# Minibinder design against peptidyl-prolyl cis-trans isomerase C

The target is peptidyl-prolyl cis-trans isomerase C from unclassified Candidatus Sumerlaeota.

Target sequence: MANEVHAFHILVPTEAKALELKSSIEKDGEKFARVAKRNSTCPSSAKGGELGWFSKGQMVPEFETAAFNGEVGKVLGPVKTQFGYHLILVDEVR

Starting minibinder, 77 residues: QSETEREIEEVLRLMREYGGIDPAIIREGERRLRRYRRRHAADPEDEEAEEEGDRLFAELAAEYERYAMSPEGARRQ

Backbone model:
């Protein structure tokens, strides 16, 4: 069981947009970081959506559940939070 | 003013406006921004300074977003 995950995210306003972007990454080979730079509404978009390391208890429950239960290297989501819809990529656990 | 400097200034502004983010984190970010400014002014082609500036921006943006999406930060919305 991992104590921390290192993750990236893309935040968009609608589920439809999140699903479109997920498909572009999974089906069309687009890089997660580039899709984040073009589409995410967060400041981290400029650097590919990087959130860095976080542990359980640090993020809202919906985001935490997806990040800690998801497969490393797989685009996770869409995940609905009060902020909108997230795609999440966990690239490392420790 | 470089693009990197503008990005760092903007995220620091967001952090100050949000409220609740540890002032020490913001103060350290401001110290590192001042160092970046000095190095960039001395040599705009200083790649090590630009890398540090990029790293500073990434760290501050991540810190801001982790706080905003924390239970405490979410309640401040």
């Amino acid at each position: 069981m991992a104590n921390e995950v290192h993750a990236f995210h893309i935040l968009v306003p609608t589920e439809a947009k999140a699903l479109e972007l997920k498909s572009s990454i999974e089906k069309d080979g687009e890089k997660f970081a580039r899709v984040a730079k073009r589409n995410s509404t967060c400041p981290s978009s400029a650097k590919g959506g990087e959130l860095g390391w976080f542990s359980k208890g640090q993020m809202v429950p919906e985001f935490e559940t997806a990040a800690f239960n998801g497969e490393v290297g797989k685009v996770l989501g869409p995940v609905k939070t009060q902020f909108g819809y997230h795609l999440i990529l966990v690239d490392e656990v420790r | 003013q470089s693009e990197t400097e503008r990005e760092i200034e903007e995220v620091l502004r967001l952090m100050r406006e949000y409220g609740g983010i540890d002032p020490a984190i913001i103060r350290e970010g401001e110290r590192r921004l001042r160092r970046y400014r000095r190095r960039h002014a001395a040599d705009p082609e200083d790649e090590e300074a630009e890398e540090e500036g990029d790293r500073l921006f990434a760290e501050l943006a991540a810190e801001y977003e982790r706080y905003a999406m924390s239970p405490e930060g979410a309640r401040r919305q």

Every structure and outcome here comes from computational prediction, with nothing measured in a lab.

## Design 1: Trp58 and Val65

With tryptophan in place of Ala58 and valine in place of Glu65, the binder is predicted to hold the target far more loosely than the starting sequence does. Binder Ala58 originally rests against target Lys47, while binder Glu65 hydrogen-bonds to target His9 and Ser44. Crowding by tryptophan or loss of those bonds could be responsible, but the variant cannot be reliably placed. The starting design remains the parent sequence.

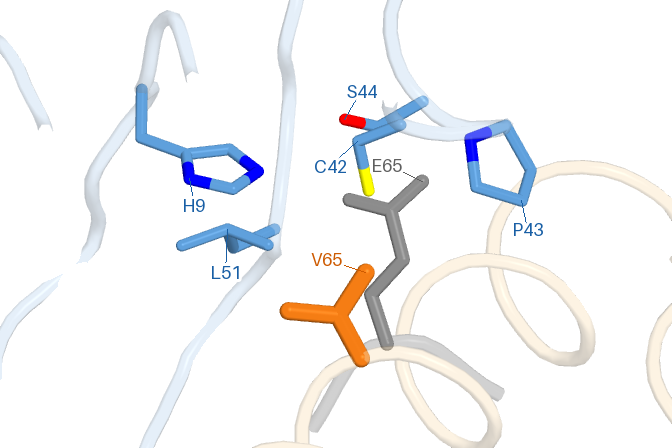
Valine in place of binder Glu65, with the old side chain gray, the new one orange, and target residues, including His9 and Ser44, blue. The close-ups each come from a single predicted structure, whose polar contacts are dashed; the text follows the consensus of the predictions, so the two can differ.

## Design 2: Arg14 and Ala66

Arginine in place of Leu14 and alanine in place of Arg66 leave a much weaker predicted binder, with no dependable bound structure. In the parent, Leu14 only grazes target Pro43, whereas Arg66 hydrogen-bonds to the target's Leu51 backbone and lies against its Leu51, Phe54 and Met59. Shortening Arg66 is a plausible cause, though the mutations are not separated.

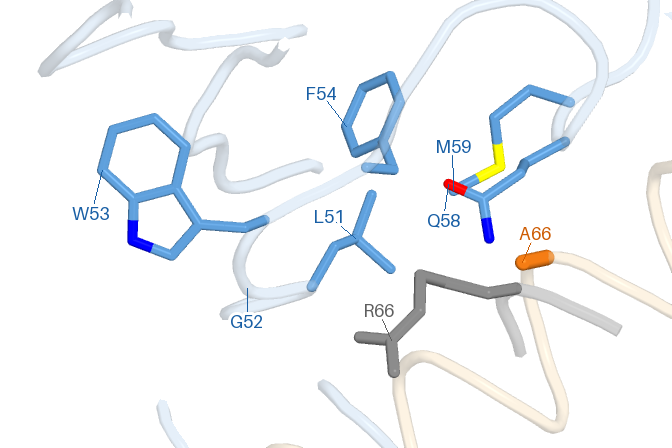
Alanine in place of binder Arg66, near target Leu51, Phe54 and Met59.

## Design 3: Arg3 and Asp65

With arginine in place of Glu3 and aspartate in place of Glu65, the complex shows essentially unchanged predicted binding. Binder position 3 makes no consistent contact either way. Aspartate keeps the hydrogen bonds to target His9 and Ser44, including the serine's backbone, and trades contact with target Pro43 for Leu51. Binder Arg66 loses target Phe54. A shorter carboxylate apparently does the same job, but neither mutation is carried forward.

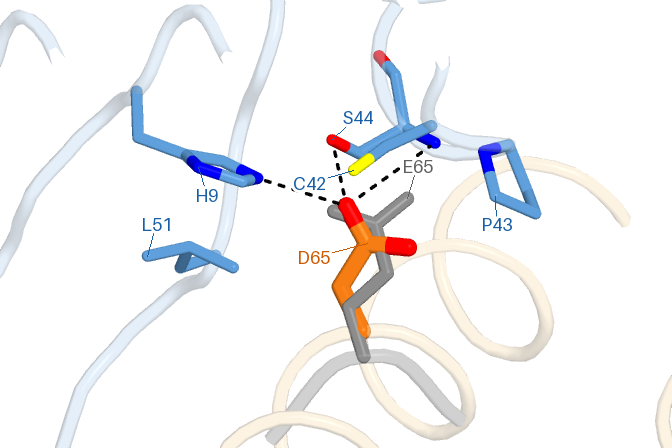
Aspartate in place of binder Glu65, near target His9, Ser44 and Leu51.

## Design 4: Tyr66

With tyrosine in place of Arg66, the binder is expected to hold on far more loosely than the parent sequence. Its placement is uncertain, but a rigid ring probably cannot reproduce arginine's flexible reach to the backbone of target Leu51.

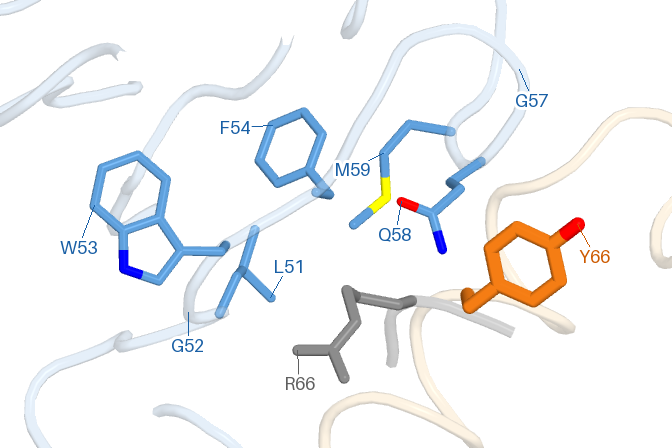
Tyrosine in place of binder Arg66, near target Leu51, Phe54 and Met59.

## Design 5: Gly65

Glycine in place of Glu65 leaves a far weaker binder in the prediction, with no trustworthy docking. Glycine removes the side chain that bonds to target His9 and Ser44 and fits against target Cys42 and Pro43. It may also destabilize the binder's third helix.

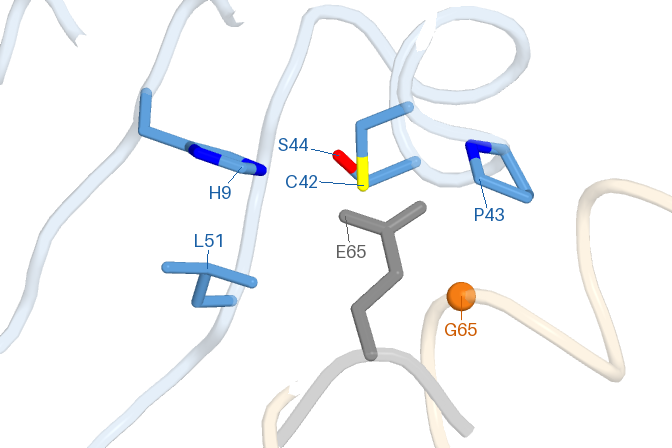
Glycine in place of binder Glu65, near target His9, Cys42 and Ser44.

## Design 6: Tyr7 and Ile70

With tyrosine in place of Glu7 and isoleucine in place of Ser70, the complex shows severely impaired computed binding. The parent's Glu7 only brushes target Ala46, and its loop residue Ser70 skims target Gln58, Met59 and Val60. These faint contacts do not explain the loss, and the variant offers no reliable structure.

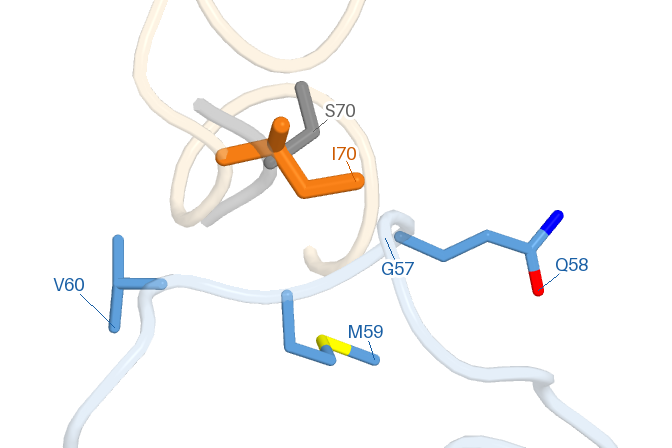
Isoleucine in place of binder Ser70, near target Gln58, Met59 and Val60.

## Design 7: Gln57 and Phe69

With glutamine in place of Phe57 and phenylalanine in place of Met69, the binder is predicted to grip more tightly than the parent sequence. Binder position 57 exchanges packing against target Ala46 and Lys47 for a hydrogen bond to the target's Pro43 backbone. Binder Phe69 retains methionine's contacts with target His9, Met59 and Phe83 and the backbone bond with target Val60. It gives up target Leu51 and Phe63 and reaches Leu11, Cys42 and His86.

Elsewhere, binder Glu7 gains a salt bridge with target Lys47, binder Ala61 and Pro71 meet target Ser44 and Val60 respectively, and binder Arg66 loses target Phe54. The ring may fill a largely hydrophobic pocket better while glutamine satisfies a polar backbone group, but neither can be credited alone. Both enter the parent sequence.

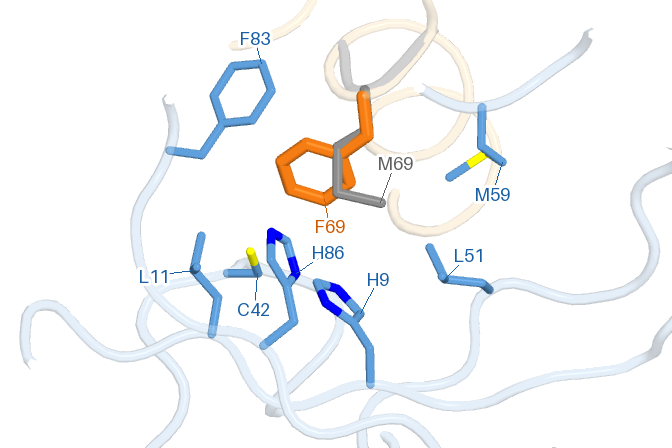
Phenylalanine in place of binder Met69, near target His9, Leu11, Phe83 and His86.

## Design 8: Met18

Methionine in place of Tyr18 yields a stronger predicted binder. The tyrosine, on the binder's first helix, has only marginal contact with target Phe83, and methionine makes no persistent contact, so the contacts leave the gain unexplained. This design becomes the parent sequence.

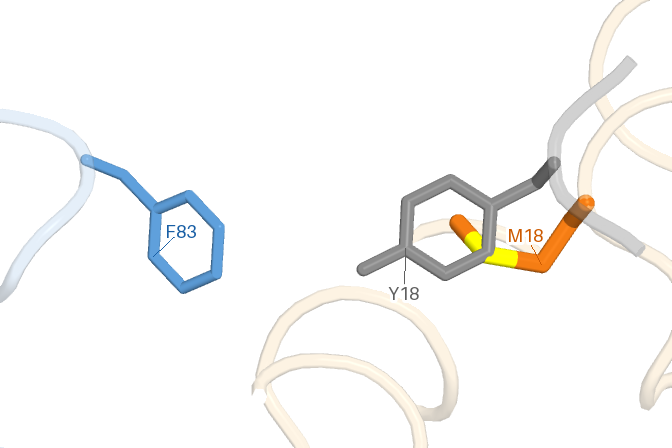
Methionine in place of binder Tyr18, shown with target Phe83.

## Design 9: Met65

With methionine in place of Glu65, the complex shows greatly impaired modelled binding. Methionine lies against target Cys42, Pro43 and Leu51 but forms no hydrogen bonds to target His9 or Ser44. Binder Gln57 also loses its bond to target Pro43, and binder Phe69 its contact with target Cys42, although binder Arg66 gains packing against target Leu51. Nonpolar contact seems a poor substitute for the carboxylate's bonds.

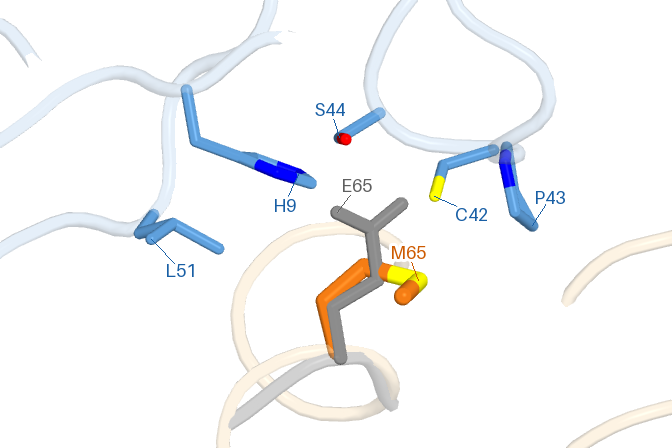
Methionine in place of binder Glu65, near target Cys42, Pro43 and Leu51.

## Design 10: Arg57 and Arg68

With arginine in place of both Gln57 and Ala68, the binder's predicted hold is far looser than the parent's, and its position is unresolved. In the parent, Gln57 bonds to the target's Pro43 backbone and Ala68 lightly touches target Phe83. Added bulk, or positive charge near target Lys47, might account for the loss.

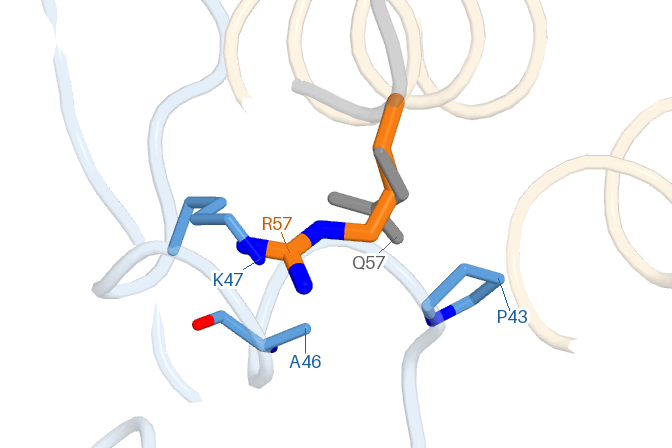
Arginine in place of binder Gln57, overlaid on the parent's pose near target Pro43, Ala46 and Lys47.

## Design 11: Arg65 and Asp74

Arginine in place of Glu65 and aspartate in place of Ala74 are expected to leave a much weaker binder. No credible complex emerges. The first mutation reverses the charge facing target His9 and Ser44. The second adds charge where alanine rests on target Phe83 and makes a backbone hydrogen bond to target Gln82. Either could hurt.

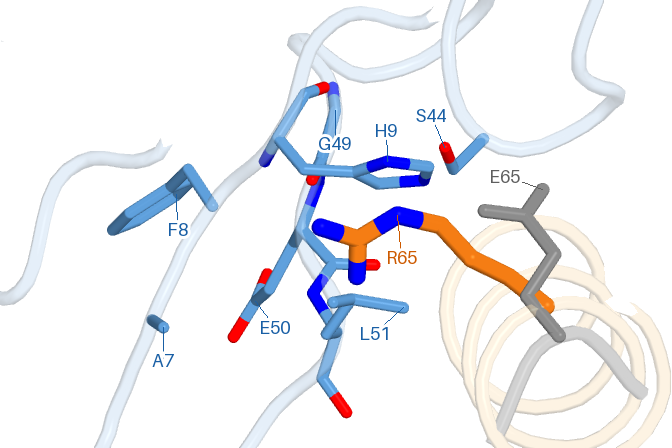
Arginine in place of binder Glu65, overlaid on the parent's pose near target His9, Ser44 and Leu51.

## Design 12: Gly68

With glycine in place of Ala68, the complex shows about the same predicted binding. Both residues only graze target Phe83, suggesting that the methyl group contributes little. The parent sequence keeps alanine.

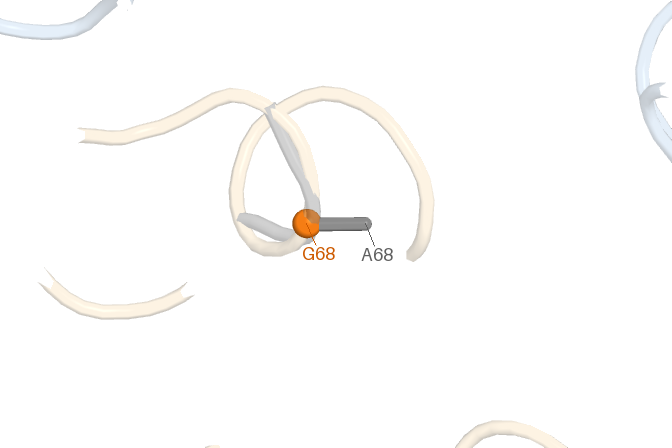
Glycine in place of binder Ala68, with no target residue close enough to draw.

## Design 13: Lys65

With lysine in place of Glu65, the modelled binder holds on far more loosely than the parent sequence and finds no definite seat. Lysine's positively charged tip cannot accept hydrogen bonds, which probably makes it a poor partner for target His9 and Ser44.

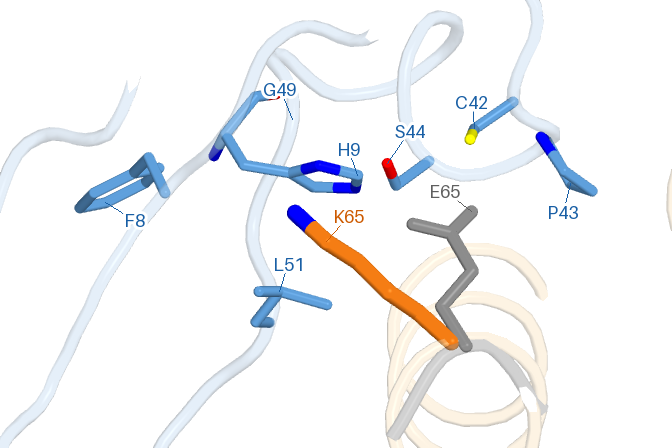
Lysine in place of binder Glu65, overlaid on the parent's pose near target His9 and Ser44.

## Design 14: Phe65 and Phe74

Phenylalanine in place of both Glu65 and Ala74 leaves a far weaker computed binder, whose contacts cannot be assigned. Losing the carboxylate at target His9 and Ser44 could suffice, so the effect of a ring beside target Phe83 remains unknown.

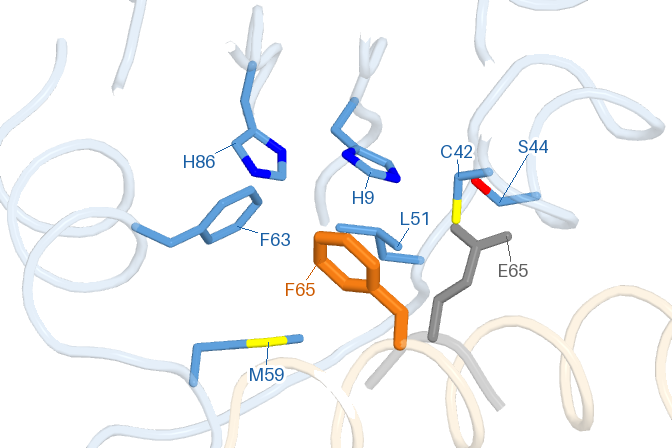
Phenylalanine in place of binder Glu65, near target His9, Ser44 and Leu51.

## Design 15: Arg64 and Leu65

With arginine in place of Tyr64 and leucine in place of Glu65, predicted binding is sharply impaired and the bound arrangement is uncertain. The mutations remove a ring that rests on target Pro43 and the acid that bonds to target His9 and Ser44. Both losses may contribute.

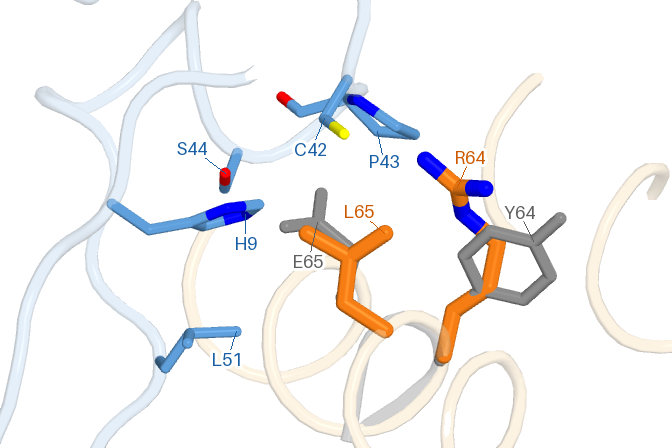
Arginine and leucine in place of binder Tyr64 and Glu65, overlaid on the parent's pose near target His9, Pro43 and Ser44.

## Design 16: Arg61 and Tyr74

With arginine in place of Ala61 and tyrosine in place of Ala74, the binder is expected to hold on much more loosely than the parent sequence. The parent's Ala61 sits against target Pro43 and Ser44, and its Ala74 against target Phe83. Large side chains may not fit at one or both sites, though no reliable structure confirms this.

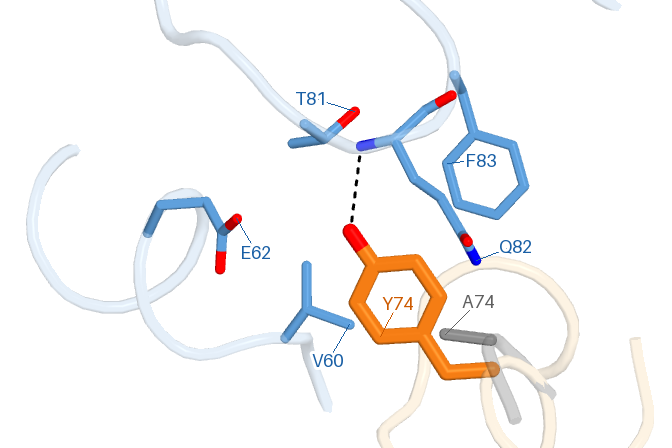
Tyrosine in place of binder Ala74, near target Val60, Gln82 and Phe83.

## Design 17: Tyr69

Tyrosine in place of Phe69 leaves a binder predicted to be about equally good. It keeps contact with target His9, Leu11 and Phe83 and the backbone bond with target Val60. It loses target Cys42, Met59 and His86, while binder Arg66 picks up target Met59. The pocket appears to accept either ring, and the parent sequence keeps phenylalanine.

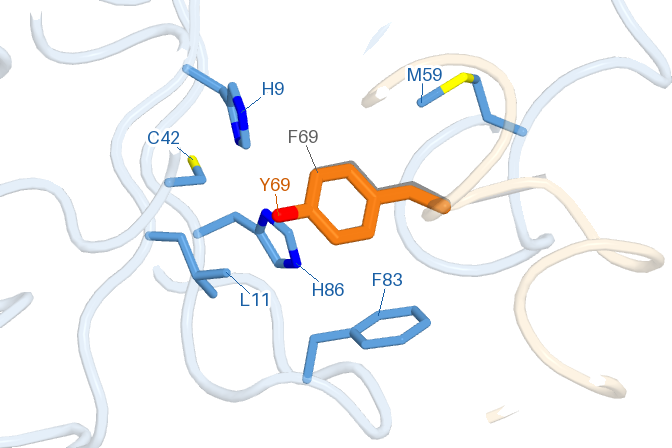
Tyrosine in place of binder Phe69, near target His9, Leu11 and Phe83.

## What the predictions favor

The best overall is design 8, with glutamine in place of Phe57, phenylalanine in place of Met69 and methionine in place of Tyr18. It is predicted to bind far better than the start, through a confidently modelled interface.

Final sequence: QSETEREIEEVLRLMREMGGIDPAIIREGERRLRRYRRRHAADPEDEEAEEEGDRLQAELAAEYERYAFSPEGARRQ

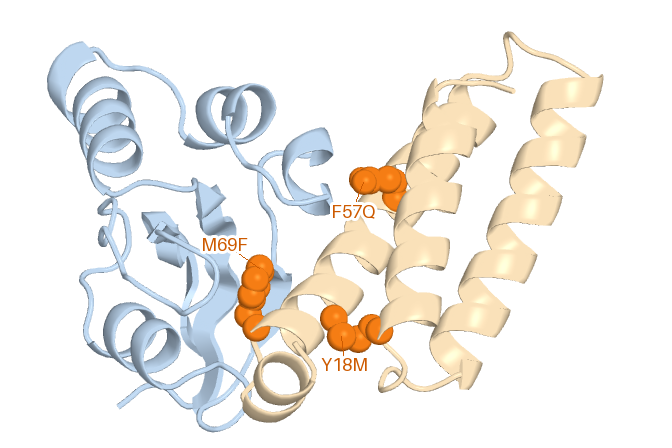
The final complex, with the target pale blue, the binder pale orange, and side chains that differ from the start as orange spheres.

The binder's third helix carries most of the interface. The predictions favor glutamate or aspartate at binder position 65, facing target His9 and Ser44, and arginine at 66, reaching the target's Leu51 backbone. They also favor phenylalanine or tyrosine at binder position 69, against target His9, Leu11 and Phe83, together with glutamine at 57. Methionine is preferred to tyrosine at binder position 18, for no evident reason.

Around this core, binder Glu7 and Asp54 form salt bridges with target Lys47, binder Leu14 and Tyr64 cover target Pro43, and binder Pro71 meets target Met59 and Val60, although none is tested alone.

Above all, the predictions argue against glycine, hydrophobic or basic residues at binder position 65, and against tyrosine at 66. Keeping the binder's alanines at 58, 61 and 74 also looks prudent, but that evidence comes only from paired mutations.